# Recognition of a bacterial cupin domain by a minibinder

The surface covered by this binder belongs to a bacterial ChrR-like cupin domain-containing protein. It comprises a cluster of arginines on the strands, a neighboring pocket lined with aromatic and aliphatic side chains, and several loops, including a C-terminal segment with exposed backbone. The 94-residue minibinder meets it with its second and third helices and its tail.

Target sequence: MSPETFFAINTHEQPWEERFNEKIGRALFRKNLHTDPETGAEIRLVRYPAGIINPLHTHPCGHGMYVLEGTLVTHKGSFGPGTFVWFPEGEAMEHGASAEGDVTVLFITNKSFRIDYIG

Starting binder: SAFVAAVGARAASLPSPAEAIRYLRRVRAEIVDEVRRLMREDDEQPSPAVSRRIKQGVRDSKALLEILRATMEEYAALTGVPPADDGLTVEDGF

Computed backbone of the complex, before any changes:
């Protein structure tokens, strides 16, 4: 396999991809930046519309969120722009946006990402 | 776990797959409610004991989902109608 090459993305020029989530019954939005071809690790922008909470779930990976805009609401509290939060692999979590506005995060994982809802 | 084994045995003793599905759904819903209560407790006062109970609840819910899926396959084989998906996995995520 050829190694990866340098690239740059201006996310302001990248359209949001709408992602309907059947468990939530509403759409979230993302911009894909990078997927590591060896580990499956993802780097994305993710936007939760105001009031959307991803209900109780786990992931088979660790992942982090750096808050770019708005307030990230989690089971451990709420966090504003400039905050980085890390969610360990396999731990139960809920997170999303406050009712007052959308939240946008830089979203990273340490390997392949999926959402396993427990309820 | 012993809890999961006991729930599975009770589900298997019920007269029909439909009744087993309803029972398994109720037990999983109770587990989710308990995990939420424990997560609030752990947030207010962090505790290794509470954290272990949360992790056990997550494991139990996932194990019961496997039993539930097997029971749903039996239901579909008998009725020709696939039941609703209770344990959504979103492969691509958001």
């Amino acid at each position: 396999m050829s190694p990866e090459t340098f690239f740059a993305i201006n996310t302001h020029e990248q359209p949001w991809e709408e992602r309907f989530n059947e468990k939530i019954g509403r759409a979230l939005f993302r911009k894909n930046l990078h997927t590591d071809p060896e580990t499956g690790a993802e780097i994305r922008l993710v936007r939760y519309p105001a009031g959307i909470i991803n209900p109780l779930h786990t992931h088979p990976c660790g992942h982090g969120m750096y808050v770019l805009e708005g307030t990230l609401v989690t089971h451990k509290g709420s966090f504003g722009p400039g905050t980085f939060v890390w969610f360990p692999e396999g731990e139960a979590m809920e997170h999303g946006a406050s009712a007052e506005g959308d939240v946008t995060v830089l979203f990273i994982t340490n390997k392949s990402f999926r959402i396993d809802y427990i309820g | 776990s012993a809890f999961v084994a006991a729930v599975g045995a009770r589900a298997a003793s019920l007269p029909s797959p439909a009744e087993a599905i309803r029972y398994l759904r109720r037990v999983r819903a109770e587990i989710v409610d308990e995990v939420r209560r424990l997560m609030r407790e752990d947030d207010e006062q962090p505790s290794p004991a509470v954290s272990r109970r949360i992790k056990q609840g997550v494991r139990d819910s996932k194990a019961l989902l496997e039993i539930l899926r097997a029971t749903m396959e039996e239901y579909a084989a008998l009725t020709g109608v696939p039941p609703a998906d209770d344990g959504l996995t979103v492969e691509d995520g958001f």

Every structure and outcome here is a computed prediction, untested by experiment. Each round makes substitutions in the incumbent, the best binder so far, and only a variant that improves on it is carried forward.

## The pocket and its surroundings

Round 1 makes R36F/L88W/G93Q/F94V. The binder's Arg36 forms a salt bridge with target Glu94, Leu88 pairs its backbone with target Tyr117, and Gly93 grazes the target's arginines. Binder Phe94 lies in the target's pocket, against Leu28, Val46, Tyr48, Phe107, Phe113 and Ile115. The predicted consequence is that binding worsens greatly. No reliable pose emerges, so the lost salt bridge and smaller pocket residue are only possible causes.

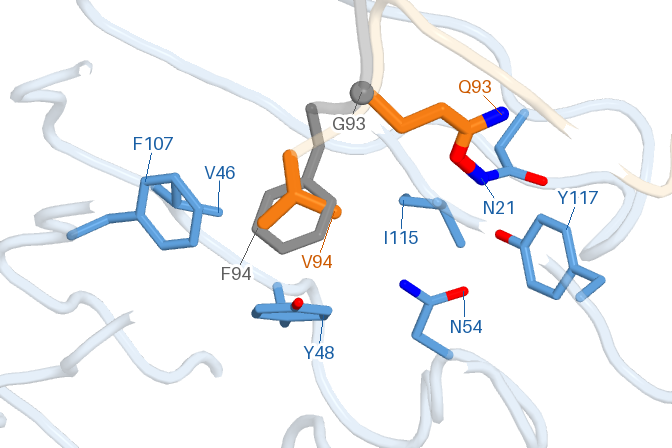
F94V and G93Q near target Val46, Tyr48 and Ile115, with old side chains gray, new ones orange and target residues blue. These views use one predicted model apiece and draw its polar contacts as dashes; the text counts only contacts that most of the models share.

Round 2 makes R36Q/D43I/I54V/F94Q, revisiting the salt bridge and pocket. Binder Asp43 only brushes target His75 and Lys76, as Ile54 does target Ala92. Carrying these substitutions, the binder has a predicted affinity that about matches that of the incumbent, which stays. Gln36 hydrogen-bonds to target Glu94, and Ile43 rests on target Lys76. Gln94 keeps the backbone bond to target Arg44, touches target Phe113 and hydrogen-bonds to target Tyr48, suggesting that polar contacts can offset some lost aromatic packing.

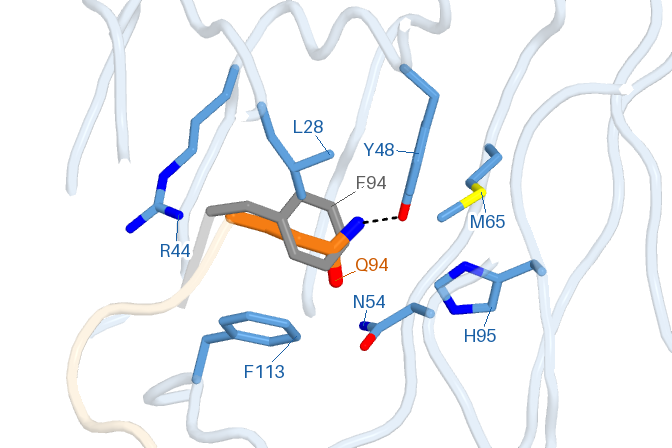
F94Q among target Arg44, Tyr48 and Phe113.

Round 3 makes R36V/K62E/E91H. Besides the Arg36 salt bridge, this involves binder Lys62, which lies against target Thr58 and hydrogen-bonds to it, and Glu91, which skims target Arg114. Predicted binding goes down, and the placement is uncertain. Valine cannot make the polar contact that arginine and glutamine make from position 36, which may contribute.

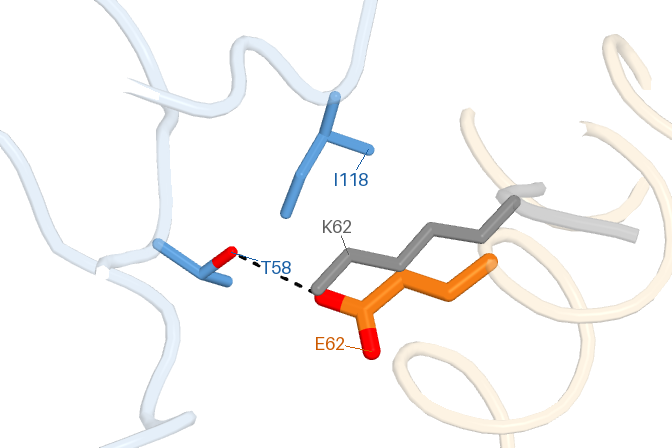
K62E beside target Thr58 and Ile118.

Round 4 makes D43Y/E91Y/D92V/G93F. The binder's Asp43, Glu91 and Gly93 make only marginal contact, whereas Asp92 forms salt bridges with target Arg19, Arg30 and Arg44. The computed result is much poorer binding, with no dependable pose. A plausible cause is the loss of the carboxylate that compensates the clustered positive charges, though the added rings may also crowd the site.

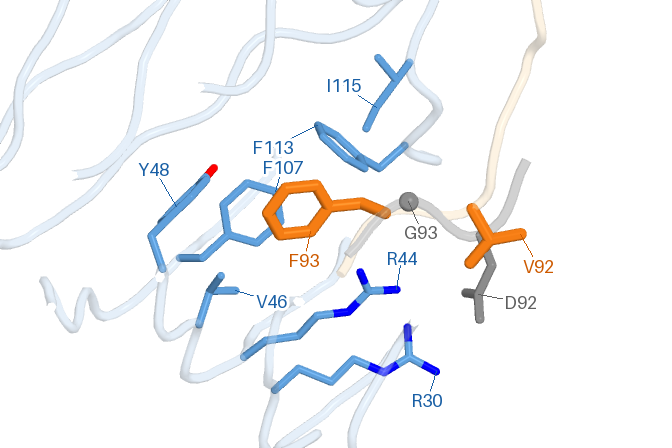
G93F and D92V near target Arg30, Arg44 and Phe113.

## The helical face and the paired backbone

Round 5 makes V32Q/M39L/V58M/F94Y. Binder Val32 covers target Ile118 and Gly119, and Met39 sits among target Leu56, His75 and Ala92. Binder Val58 lightly touches target Thr58, Ala92 and Ile118, while Phe94 occupies the pocket. The variant's modelled interaction is far weaker than the incumbent's, and its geometry is unresolved. Disturbed nonpolar packing along the helices and the extra hydroxyl in the pocket are both candidates.

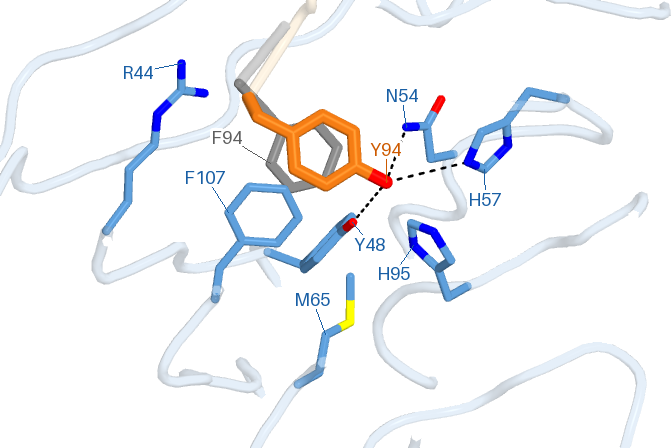
F94Y among target Arg44, Tyr48 and Asn54.

Round 6 makes V32H/D86N/L88V. Binder Val32 rests on the end of the target chain, Asp86 grazes target Lys23, and Leu88 pairs with target Tyr117. What happens to predicted binding is that it falls steeply. No trustworthy pose shows why, but histidine may be too bulky or polar for a site facing target Ile118.

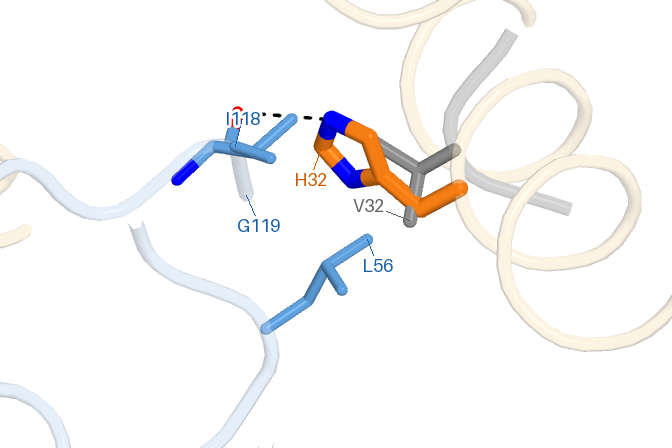
V32H near target Leu56, Ile118 and Gly119.

Round 7 makes K62S/V90L/E91Q. Binder Val90 pairs its backbone with target Ile115 and lays its side chain against that residue and target Tyr117. Lys62 reaches target Thr58, and Glu91 skims target Arg114. In the prediction, binding worsens and the binder finds no definite position. Serine may be too short to replace lysine, and leucine favors an extended backbone less than valine does.

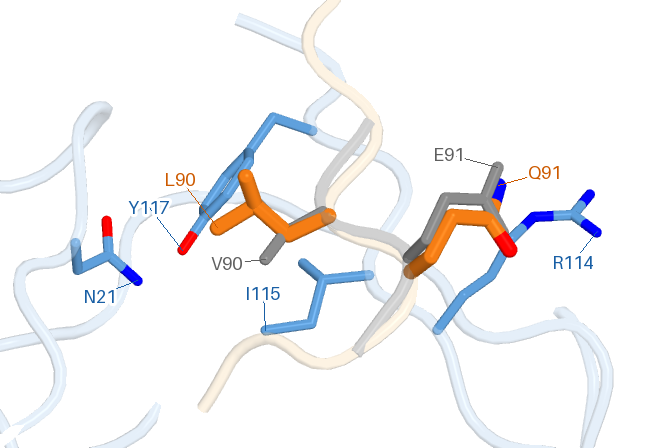
V90L and E91Q alongside target Arg114, Ile115 and Tyr117.

## The arginine cluster and the helices

Round 8 makes V32Y/S61F/D92Q/G93D. The binder's Val32 and Ser61 both touch target Ile118, the serine also bonding to its backbone, while Asp92 and Gly93 face the target's arginines. With these substitutions, the expected interaction is far weaker than the incumbent's. The pose is unreliable, but crowding around target Ile118 and loss of charge at binder position 92 are reasonable suspects.

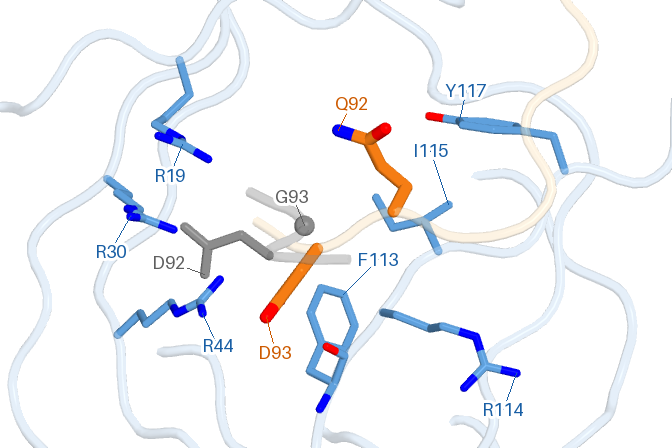
D92Q and G93D, with the variant laid onto the incumbent's pose, near target Arg19, Arg30 and Arg44.

Round 9 makes D42S/S61A/E91K/D92N. Binder Asp42 forms a salt bridge with target Lys76, Ser61 bonds to target Ile118, Glu91 lies near target Arg114, and Asp92 engages the arginine cluster. Computed binding declines, without a settled pose. Asparagine keeps aspartate's shape but not its charge, so poorer electrostatic pairing is plausible, although the serine hydroxyl at position 61 is lost too.

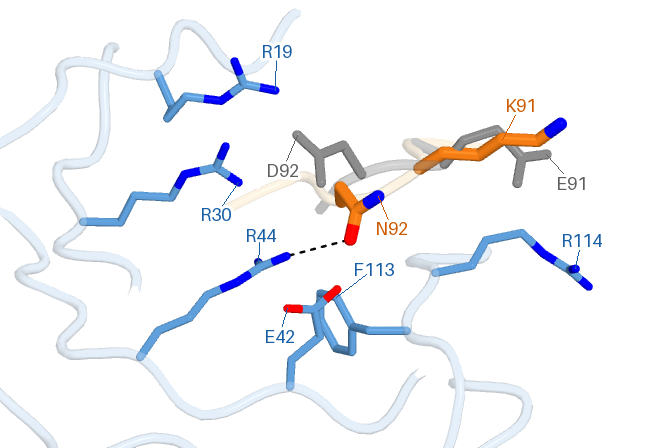
D92N and E91K near target Arg19, Arg30, Arg44 and Arg114.

Round 10 makes V32A/Y75E/E91R. Binder Val32 contacts target Ile118 and Gly119, Tyr75 has no persistent partner on the target, and Glu91 just reaches target Arg114. The predicted consequence is that binding improves, and the variant becomes the incumbent. Ala32 still touches target Ile118, and Glu75 makes no steady contact. Arg91 lies against target Arg114 despite their like charges, as flat guanidinium groups sometimes can. That packing, or an easier fit for the small alanine, may help, but neither is tested alone.

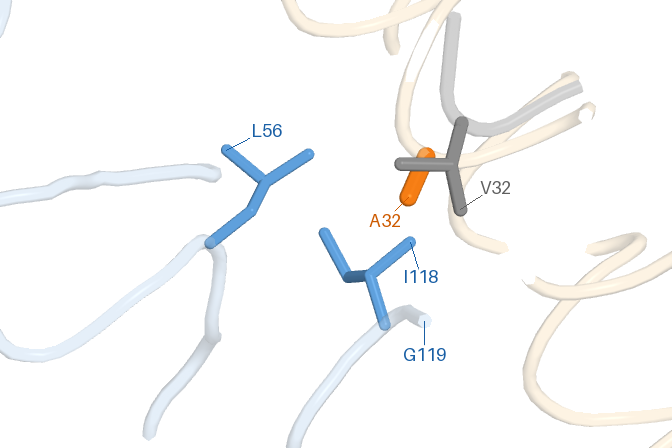
V32A beside target Leu56, Ile118 and Gly119.

Round 11 makes A32M/D42L/D85L/D92P. In the new incumbent, Ala32 touches target Ile118, Asp42 and Asp85 graze target Lys76 and Glu22 respectively, and Asp92 retains its salt bridges. Carrying this set, the binder is predicted to hold far more weakly, in no well-defined position. Proline removes the carboxylate and constrains the tail, and methionine adds bulk at position 32; either could be costly.

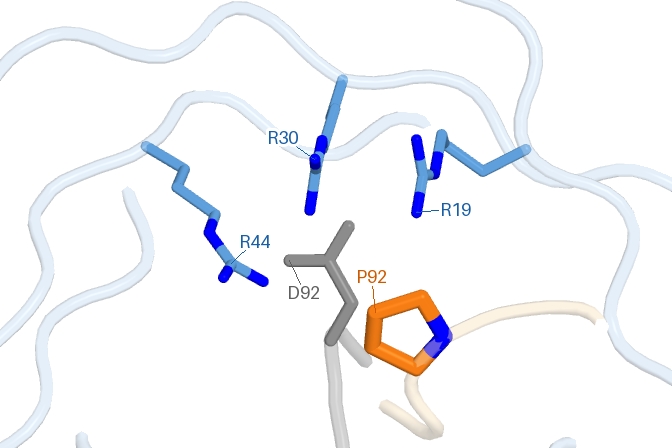
D92P facing target Arg19, Arg30 and Arg44.

Round 12 makes E41L/E66P/M72R/E75D. Binder Glu41 lies in the second helix and Glu66, Met72 and Glu75 in the third, all without steady target contact. Predicted binding goes up sharply, and this variant becomes the incumbent. The new side chains also stay clear of the target. Elsewhere, binder Arg28 gains a hydrogen bond to the backbone of target Gly119, Lys62 settles against target Thr58, and Phe94 trades target Val46 for Asn21. These shifts do not readily explain so large a gain. An indirect effect on the binder's shape is possible, since proline tends to bend or interrupt a helix.

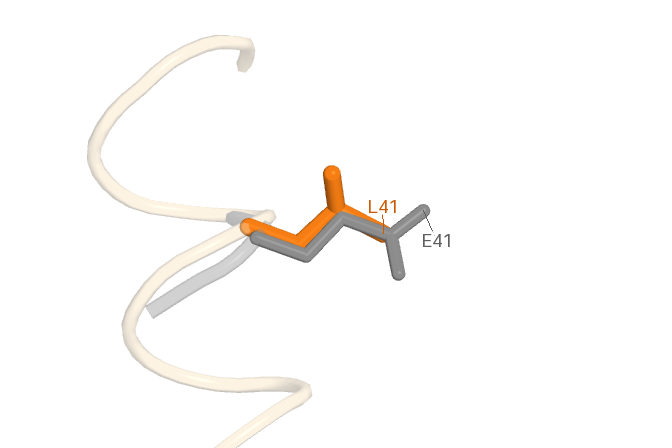
E41L, with no target residue close enough to be drawn.

## The tail and the target's loops

Round 13 makes D33A/T89R/V90S. Binder Asp33 has no regular target contact, Thr89 leans on target Arg114, and Val90 lies against target Ile115 and Tyr117. The modelled result is that binding worsens markedly. Ala33 stays out of contact, while Arg89 forms a salt bridge with target Asp116 but approaches the like charge of target Arg114. Ser90 keeps the backbone pairing without the side-chain packing, and binder Asp92 loses its bridge to target Arg30. Backbone pairing may therefore need nonpolar support.

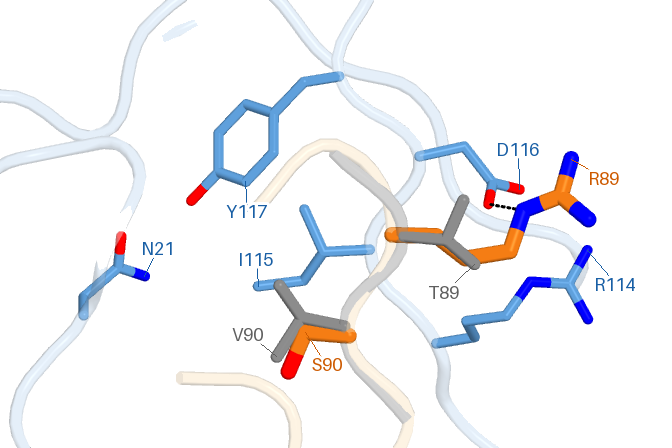
T89R and V90S alongside target Arg114, Ile115, Asp116 and Tyr117.

Round 14 makes R28G/M39W/L88F/F94Y. Binder Arg28 bonds to the backbone of target Tyr117, Ile118 and Gly119, and Met39 covers the patch around target Leu56. Binder Leu88 touches target Lys23 and pairs with target Tyr117, while Phe94 fills the pocket. The variant's computed interaction is far weaker than the incumbent's, with no credible pose. Glycine cannot supply arginine's hydrogen bonds and tends to destabilize helices, making it one likely contributor.

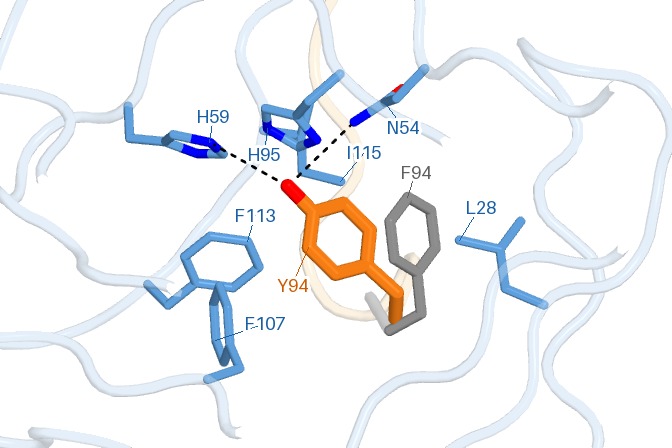
F94Y among target Leu28, Asn54, Phe107 and Phe113.

Round 15 makes M39W/K62Q/R91Q. Binder Met39 contacts target Leu56, His75 and Ala92, Lys62 bonds to target Thr58, and Arg91 rests on target Arg114. What happens to predicted binding is that it drops. Trp39 keeps methionine's partners and adds target Met93 and Glu94, and Gln91 still meets target Arg114. However, Gln62 scarcely reaches target Thr58, binder Ala32 leaves target Ile118, and Gly93 loses a backbone bond to target Arg30. The larger ring's extra contact apparently fails to repay these losses.

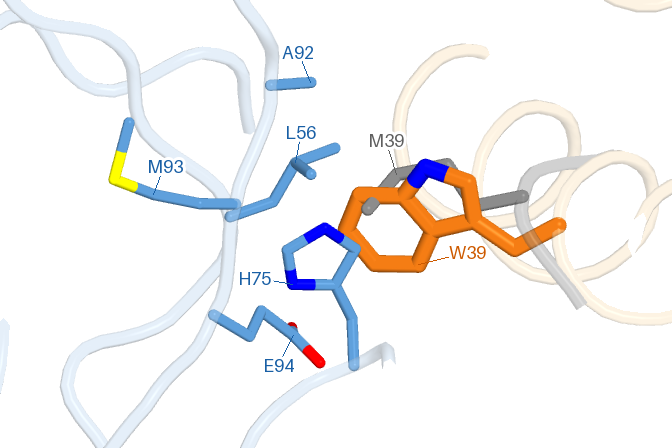
M39W near target Leu56, His75, Ala92, Met93 and Glu94.

Round 16 makes A32V/L41E/R72M/R91E, restoring the starting residues at these positions. Binder Ala32 touches target Ile118 and Arg91 touches target Arg114, while Leu41 and Arg72 lie outside the interface. The predicted consequence is much weaker binding. Val32 regains target Gly119 and Glu91 lies against target Arg114, but binder Gly93 loses its bond to target Arg30. The contacts explain little of the decline, which suggests that the binder's Pro66 and Asp75, both still present, cannot sustain the earlier gains alone.

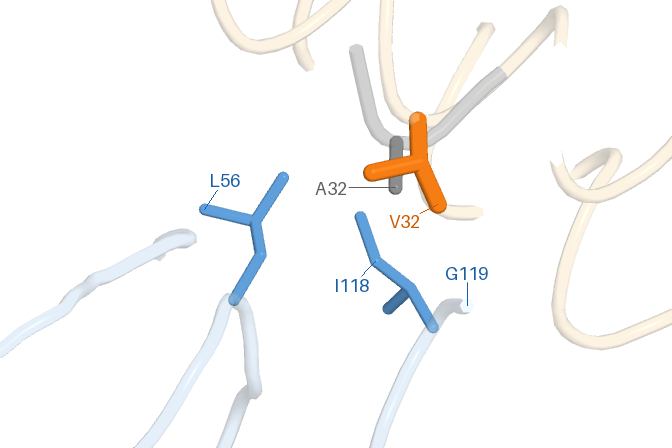
A32V beside target Leu56, Ile118 and Gly119.

Round 17 makes D43Q/G87I/D92E/G93E. Binder Asp43 now forms a salt bridge with target Lys76, and Gly87 brushes target Glu22, Lys23 and Tyr117. Binder Asp92 bridges target Arg19 and Arg30, and the Gly93 backbone bonds to target Arg30 and Arg44. Carrying these substitutions, the binder is expected to bind far more weakly than the incumbent. Gln43 hydrogen-bonds to target Lys76, and Ile87 meets target Glu22. Glu92 bridges only target Arg19, Glu93 bonds only to target Arg30, and binder Val90 loses its packing against target Ile115. The cluster seems to require a particular geometry as well as negative charge.

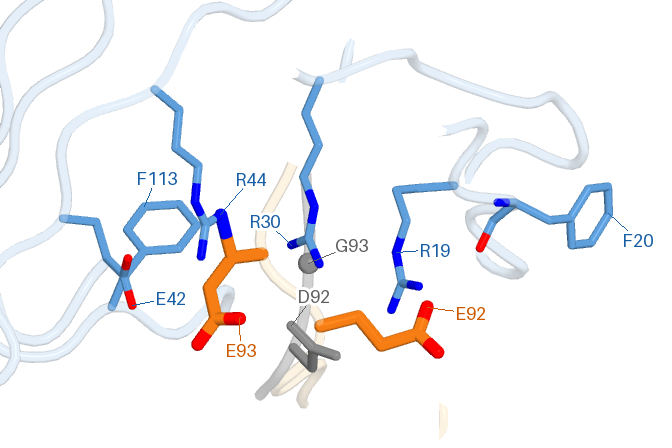
D92E and G93E near target Arg19, Arg30 and Arg44.

## The interface as a whole

The best design by predicted binding is that of round 12, far ahead of the start. It carries V32A/E41L/E66P/M72R/Y75D/E91R, and its interface is modelled with confidence.

Final binder: SAFVAAVGARAASLPSPAEAIRYLRRVRAEIADEVRRLMRLDDEQPSPAVSRRIKQGVRDSKALLPILRATREEDAALTGVPPADDGLTVRDGF

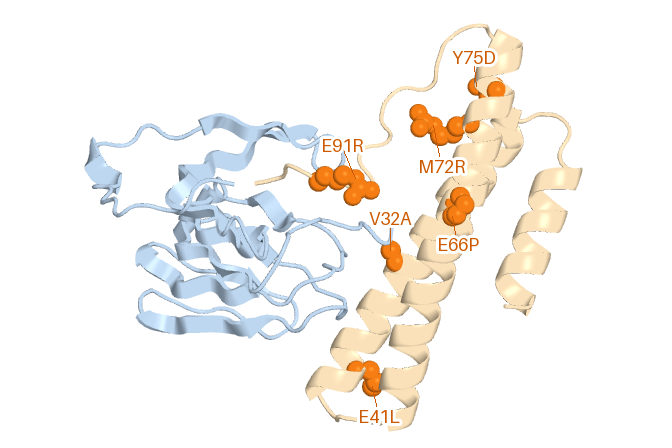
The whole final complex, with the target pale blue, the binder pale orange and side chains that differ from the start as orange spheres.

Because the substitutions come in groups, preferences at single positions are inferences. The predictions favor a binder tail whose backbone pairs with target Tyr117 and Ile115 through positions 88 and 90, with valine at 90 for nonpolar packing. They favor a short carboxylate at 92 and glycine at 93 against the arginine cluster. Phenylalanine at 94 suits the pocket, although glutamine is tolerated in one combination, and arginine is acceptable at 91.

On the binder's helices, the favored arrangement places small residues, Ala32 and Ser61, against target Ile118, and the nonpolar Val35 and Met39 over target Leu56. Polar side chains complete it: Arg28 for the target's terminal backbone, Arg36 for target Glu94, Asp43 for target Lys76 and Lys62 for target Thr58. The binder's Leu41, Pro66, Arg72 and Asp75 are worth keeping as a set despite lying outside the interface. The predictions count against variants with bulky residues at binder position 32, serine at 90, tyrosine at 94, or any of the tested replacements for Lys62, Asp92 and Gly93.